Side-chain changes in a minibinder designed against Immunity protein 26

The starting design is a 93-residue minibinder, modelled against the bacterial Immunity protein 26. Every structure here is a prediction, and every statement about binding is inferred from such structures, with nothing measured.

Target sequence: MKPISVKYPFVPKSNRSLIPGQFWAIPLYNGKFACGRVIEVHTFETKMFLAGLMDWIGEVVPKENDLAGKQTIKQGQIHIKTIHETALDKKILGYRNLYLDYIEPDPFRSQDGYQLGSSKLMKGYKEIRFLTKDESDFYPIFSTWGYDVIRILAEELSVSKKI

Starting design: MLYDLSNREDVERFLERAEELLREAGVDLSEFRVRVEREGSYAQLAIYRRDGDLVVASGIAIGSDPDKDVREFLEFLREYSPSIYEFIVRRRR

The predicted pose of the binder on its target:
């Protein structure tokens, strides 16, 4: 069910306009599209949010129902400028509730373990527990992706998907 | 210049340039070290204490320009993690 009060498409100006489940089209060099997704928004003092690259490539921009049954390939923290850099017309295209497809924030290793004696296991922005030394290599670091990373991953996804 | 971070020689060249840029920005490489760590289809540009744990990292593309990557990394730190920025970048009062 789409939120009726939000008009799509729109150019996001800040994290206040972002909600989990929103998506945008990523134009690829071959003329196809990939799909970026808002996974989790940390509400206070950050202009960064958790995004995902959807396991989807299409000949046209994605619609909500194209995402049914699809998961994320990779998740990572991005700045809102990543949408401006990678989205067709800099726009959020639409919305699909993440719960419909059981999409959850990925697990990560926290940064700044030097301050705390150990890194933490994260589920998106949620701190779960301290990691043991043996566990630290099991999880990607919860870093901020450079502006082009999601598009580069999308190009690789396009090559790996034989259509 | 783009480097292929799946290639060991390119990682070494990338790091040489990245360290130069970080030193110019004020990072004390006698206290910190810089690594590139693969995360499958992308990599982390990571700063560690020399004999310690991870301080901070940034996700970067496998085909990567260290001048762009370090610039963006420092920009993110200054804007969104200023205490970490102050910790790694030496400042005069």
């Amino acid at each position: 069910m789409k939120p009726i009060s939000v008009k799509y498409p729109f150019v996001p100006k800040s994290n206040r306009s972002l909600i989990p489940g929103q998506f945008w089209a990523i134009p690829l060099y071959n003329g196809k599209f990939a799909c970026g997704r808002v996974i989790e928004v940390h509400t206070f003092e950050t202009k960064m949010f958790l995004a995902g690259l959807m396991d989807w490539i299409g000949e046209v921009v994605p619609k909500e129902n194209d995402l049914a049954g699809k998961q994320t390939i990779k998740q990572g923290q991005i700045h809102i400028k990543t949408i401006h850099e990678t989205a067709l017309d800099k726009k959020i295209l639409g919305y699909r509730n993440l719960y419909l497809d059981y999409i959850e924030p990925d697990p990560f290793r926290s940064q700044d373990g030097y301050q705390l004696g150990s890194s933490k296991l994260m589920k998106g922005y949620k701190e779960i527990r301290f990691l043991t030394k043996d566990e630290s290599d099991f999880y990607p670091i919860f870093s901020t992706w450079g502006y082009d990373v999601i598009r580069i991953l999308a190009e690789e996804l396009s090559v790996s998907k034989k259509i | 210049m783009l480097y292929d971070l799946s290639n060991r020689e390119d990682v070494e060249r990338f790091l040489e340039r990245a360290e130069e840029l970080l030193r110019e920005a004020g990072v004390d490489l006698s206290e910190f070290r810089v690594r590139v760590e693969r995360e499958g289809s992308y990599a982390q540009l990571a700063i560690y204490r020399r004999d310690g744990d991870l301080v901070v990292a940034s996700g970067i593309a496998i085909g990567s320009d260290p001048d762009k990557d370090v610039r963006e990394f420092l920009e993110f730190l200054r804007e969104y993690s200023p205490s970490i920025y102050e910790f790694i970048v030496r400042r005069r009062r």

The binder lays its third strand along a target loop, where the backbone of binder G59 hydrogen-bonds to target S143, T144 and G146. From the binder's second helix, F76 rests against target M48 and the stretch from T144 to Y147, while K68 forms a salt bridge with target D148. On the second strand, binder Y42 meets target K74, W145 and L153, and binder Q44 meets target I141 and S143. Binder L54, V55 and F87 cover a further patch made of target Q111, Y114 and I141. Each variant is made from, and compared with, the best design so far, called the template. All mutations are in the binder.

1. With L2I, predicted affinity is higher. The residue lies in a loop at the binder's N-terminus, and neither leucine nor its branched isomer makes steady contact with the target, so the contacts do not explain the gain. This variant becomes the template.

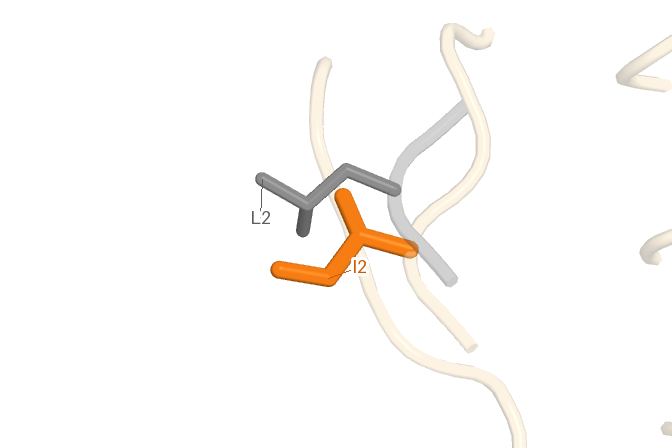
L2I, with no target residue near enough to draw; in the close-ups the old side chain is gray, the new one orange and target residues blue. Each close-up shows one of several predicted models, with close polar atoms joined by dashes; the description keeps to bonds found in a majority of the models.

2. V55S and F87V together give a poorer predicted binder. On the third strand, V55 packs against target G113 and shares a backbone hydrogen bond with it, whereas serine keeps only a backbone bond, now to target D112. In the third helix, F87 lies against target Y114, a contact that valine does not maintain. Binder Q44 and L54 also lose their packing on target I141. Both mutations remove nonpolar surface beside one target loop, a plausible cause, although their effects cannot be separated. The template is unchanged.

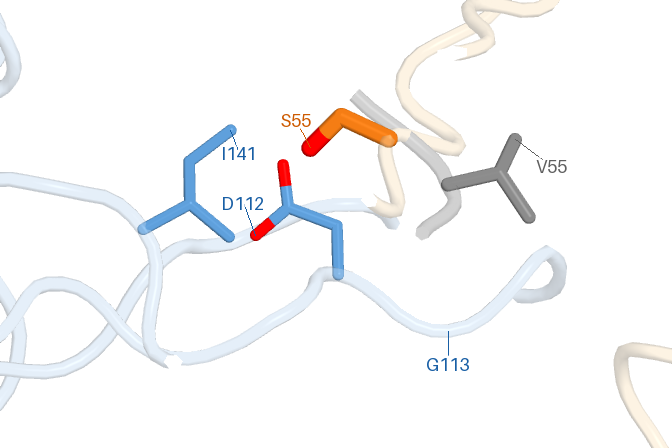
V55S with target D112, G113 and I141.

3. The variant carrying Y42L and D53V is expected to be a stronger binder. Leucine on the second strand retains the tyrosine's contacts with target K74 and W145, though not with V149. At loop position 53, aspartate touches only target L116, while valine also reaches target D112 and Q115, and the neighbouring binder L54 gains backbone hydrogen bonds to target D112 and G113. Removing a negative charge near the acidic D112 may let the loops settle together, but this comparison alone cannot apportion the credit. Both mutations enter the template.

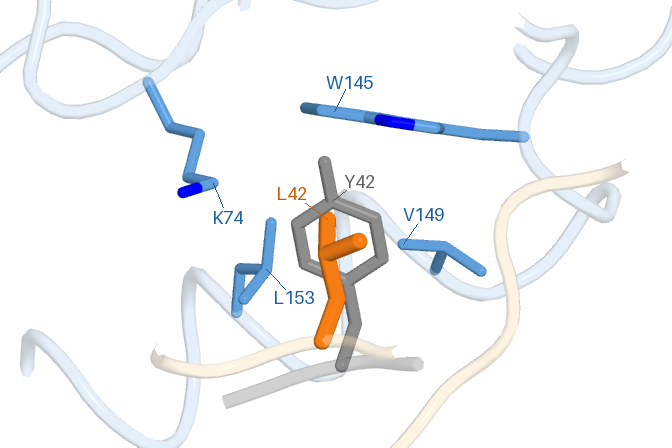
Y42L with target K74, W145, V149 and L153.

4. L54V makes the design much less likely to bind, by the model. The leucine extends from its loop to target R109, Q111 and I141, and its backbone bonds to target D112 and G113. Valine only grazes this region and loses those bonds, and binder V53 comes away from target Q115 and L116. A side chain that is shorter and branches closer to the backbone apparently cannot fill the same space. Leucine is retained.

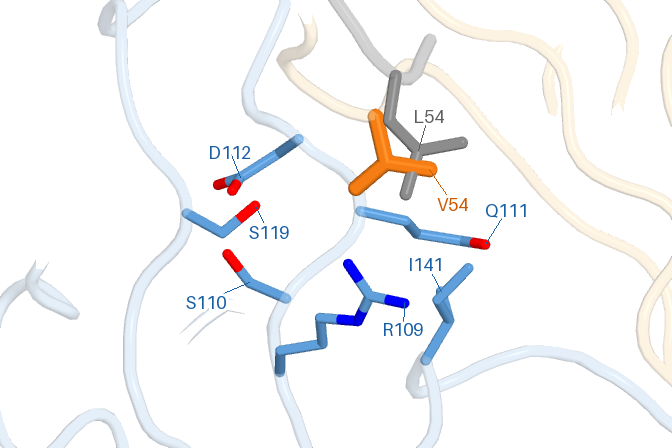
L54V with target R109, S110, Q111, D112, S119 and I141.

5. For V56L with F76W, the predicted effect is strongly negative. Valine on the third strand packs against target Q111, which leucine hardly reaches. In the second helix, tryptophan keeps the phenylalanine's contacts with target M48 and T144 but gives up W145, G146 and Y147. The larger ring may be unable to sit in the same recess, although V56L could share the blame. Neither mutation is kept.

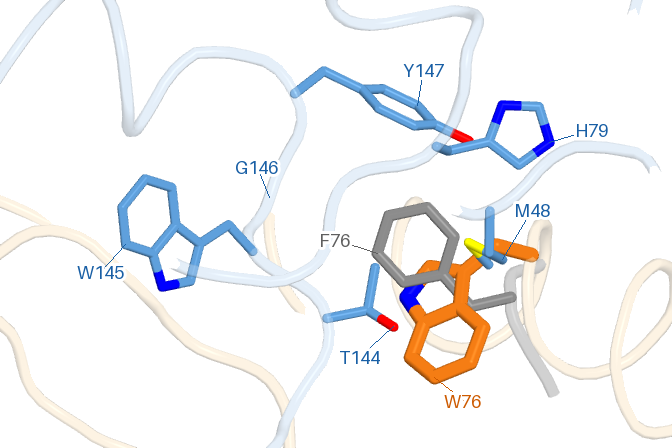
F76W with target M48, H79, T144, W145, G146 and Y147.

6. Predicted affinity is far lower with A57F. Both alanine and phenylalanine touch target I141 from the third strand, so the ring finds no new partner. Meanwhile binder Q44 loses I141, binder V53 loses target D112, and the backbone bond between binder L54 and target G113 disappears. The likely reading is that the strand lies too close to the target to accommodate a bulky group, which displaces its neighbours. Alanine stays.

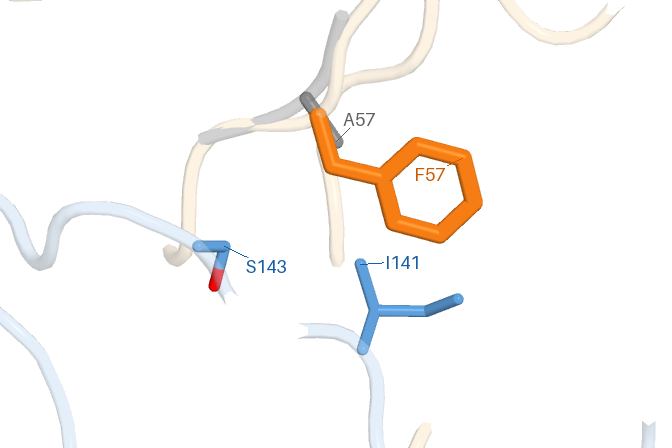
A57F with target I141 and S143.

7. Q44K is expected to be a weaker binder. From the second strand, glutamine packs against target I141 and hydrogen-bonds to target S143. Lysine keeps the S143 bond and adds one to the I141 backbone, but no longer packs there. Binder E39 loses its own bond to that backbone, A57 loses contact with I141, and binder S58 loses its bond to target T144. A long, charged side chain thus seems to disturb more than it contributes, and the template keeps glutamine.

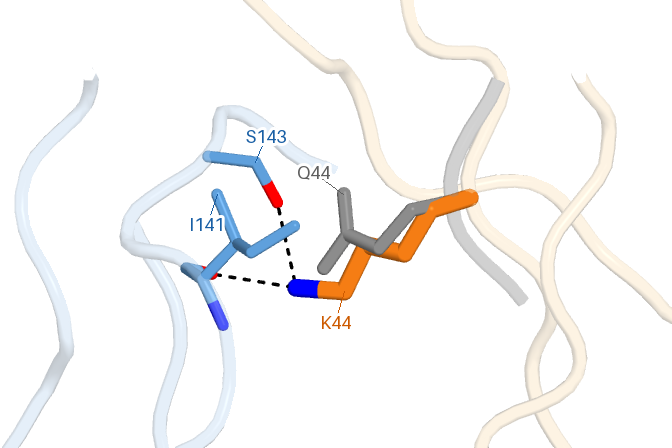
Q44K with target I141 and S143.

8. E39F yields a much poorer predicted binder. The glutamate, on the first strand, rests on target P140 and hydrogen-bonds to the backbone of target I141. Phenylalanine spreads over target D137, Y139 and P140 and makes a backbone bond to target K74, but its ring cannot replace the bond to I141. Binder L42 also loses K74, and binder V53 loses target D112 and Q115. The wider local contact probably comes at the expense of the fit elsewhere, and the mutation is dropped.

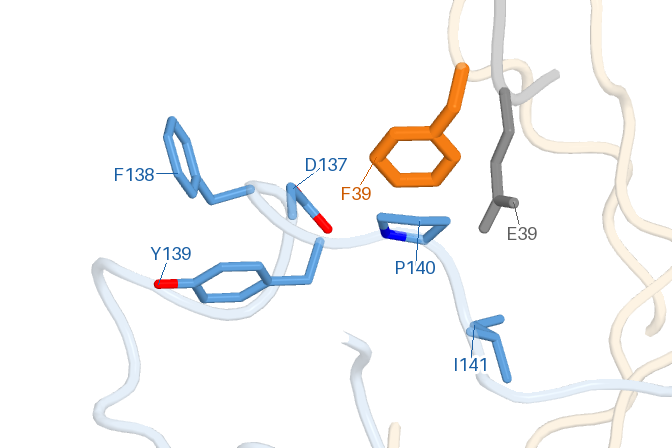
E39F with target D137, F138, Y139, P140 and I141.

9. Combining S41D with I84E has a negative predicted effect. Serine in its loop only brushes the target, whereas aspartate packs against target K74 and L153 and forms a salt bridge with K74, but also sits near the like charge of target E156. In the third helix, I84 makes a backbone hydrogen bond to target Y114, while glutamate has no steady contact. Repulsion, the loss at Y114, or both may outweigh the salt bridge. The template remains as it is.

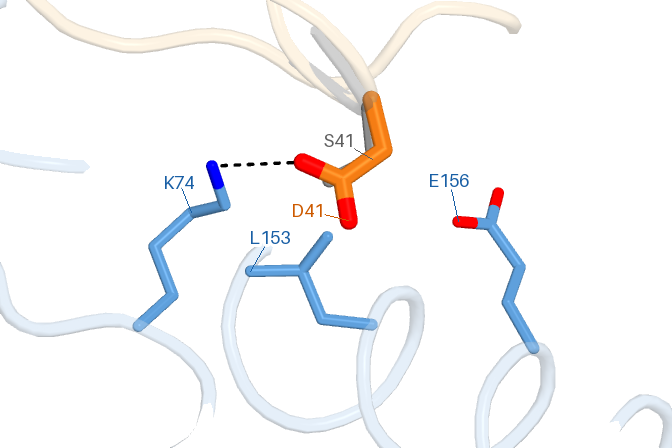
S41D with target K74, L153 and E156.

10. P82S is more likely to bind, by the model. Neither residue makes steady contact from this loop, yet the interface shifts. Binder L42 gains target V149 and L153, binder R49 gains target Y114, and binder V53 exchanges target D112, Q115 and L116 for G113, Y114 and G117. Releasing proline's constraint on the backbone may permit this adjustment, although any such effect is indirect. Serine is carried forward.

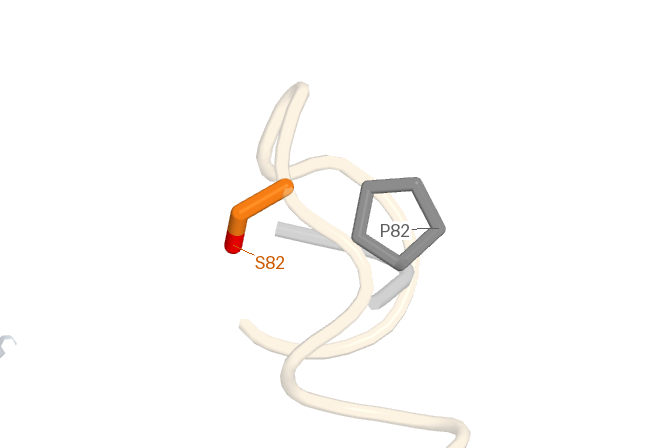
P82S, with the old binder laid onto the new pose and no target residue near enough to draw.

11. With F14Y and L42H, the design is expected to be a much weaker binder. Position 14, in the first helix, has no steady target contact with either ring. Histidine at 42 hydrogen-bonds to target K74 and W145 and still touches K74 and V149, but loses the leucine's packing on W145 and L153. Binder Y80 also loses its bonds to target Q111 and T144. A polar ring may suit this largely nonpolar patch poorly, though F14Y could act through the binder's own fold. Both are discarded.

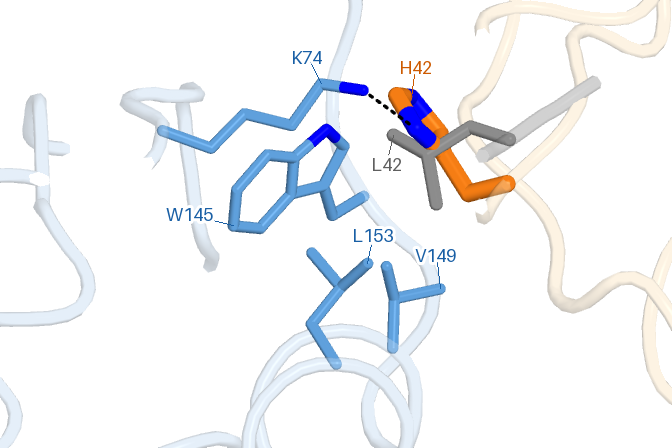
L42H with target K74, W145, V149 and L153.

12. V53D, which restores the starting residue, leaves predicted affinity far lower. Valine lies against target G113, Y114 and G117, whereas aspartate makes no steady contact, and binder R49 and V55 both lose Y114. A carboxylate is costly to remove from water and presumably keeps the loops apart. This single mutation shows that valine matters in the current template, and suggests that it contributed to the gain in variant 3. Valine stays.

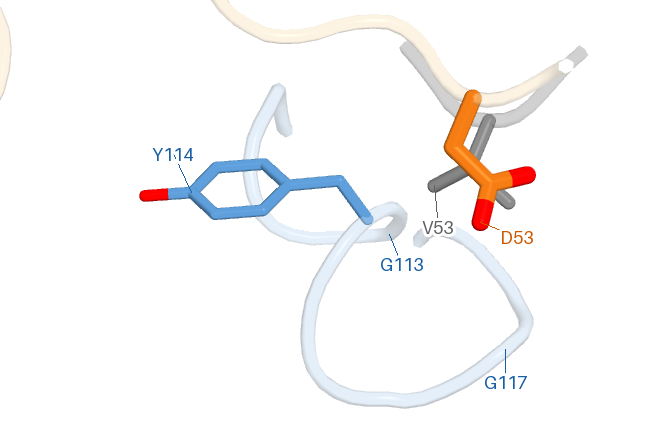
V53D with target G113, Y114 and G117.

13. Q44N leaves predicted affinity essentially unchanged. Asparagine, though shorter, still packs against target I141 and hydrogen-bonds to target S143. Taken with Q44K, this suggests that the position calls for a neutral amide, with some latitude in length. With no advantage to the change, the template keeps glutamine.

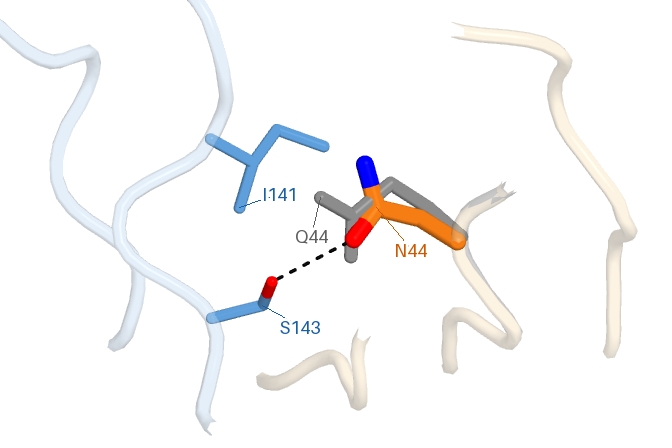
Q44N with target I141 and S143.

14. S58T with F76Y is a far poorer predicted binder. Threonine on the third strand preserves the serine's bond to the backbone of target T144. Tyrosine keeps target M48 and T144 but loses H79, W145, G146 and Y147, closely resembling tryptophan in variant 5. The repeated pattern suggests a recess with little room even for an added hydroxyl, although neither replacement of F76 is tested alone. The template is retained.

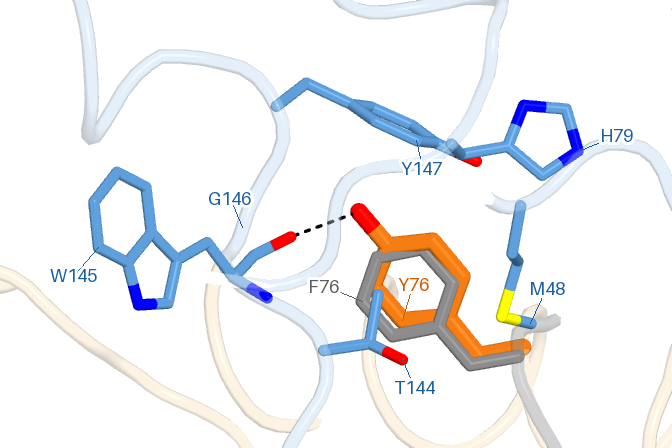
F76Y with target M48, H79, T144, W145, G146 and Y147.

15. Y80L together with I84E is less likely to bind, by the model. From its loop, Y80 packs against target M48 and hydrogen-bonds to target Q111 and T144, while leucine has no hydroxyl and scarcely reaches M48. Glutamate at 84 again fails to hold target Y114, against which isoleucine packs. Either loss could explain the result, since I84E appears only alongside other mutations. Neither is adopted.

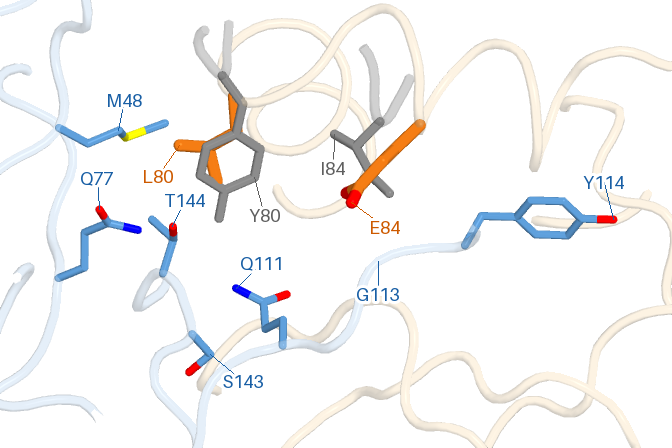
Y80L and I84E with target M48, Q77, Q111, G113, Y114, S143 and T144.

The best design is variant 10, which carries L2I, Y42L, D53V and P82S. Its interface is modelled with confidence, and it is a far better predicted binder than the starting design.

Final design: MIYDLSNREDVERFLERAEELLREAGVDLSEFRVRVEREGSLAQLAIYRRDGVLVVASGIAIGSDPDKDVREFLEFLREYSSSIYEFIVRRRR

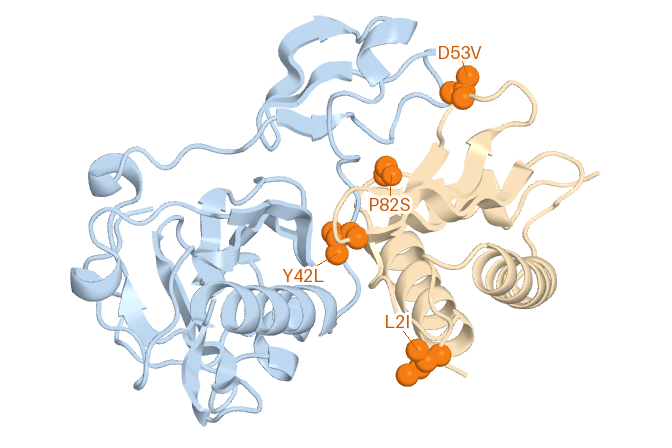
The whole final complex, with the target pale blue, the binder pale orange and the side chains that differ from the start as orange spheres.

The predictions favor a binder whose third strand lies close along target S143 to G146, with a small residue at binder position 57. Around target I141, they favor the reach of leucine at 54, a neutral amide at 44 that bonds to target S143, and a glutamate at 39 that bonds to the I141 backbone. Against target G113, Y114 and G117, they prefer valine to aspartate at 53. Evidence from paired mutations, which is less certain, supports phenylalanine at 76 beside target M48 and T144 to Y147, leucine at 42 against target W145, V149 and L153, tyrosine at 80 for its bonds to target Q111 and T144, and nonpolar residues at 55, 84 and 87 around target Y114. Away from direct contact, isoleucine at 2 and serine at 82 are preferred. The changes to avoid, by the model, are aromatic bulk at 39 or 57, a shorter side chain at 54, lysine at 44, aspartate at 53 and, probably, a larger ring at 76, since a new hydrogen bond or salt bridge does not here appear to repay the loss of close packing.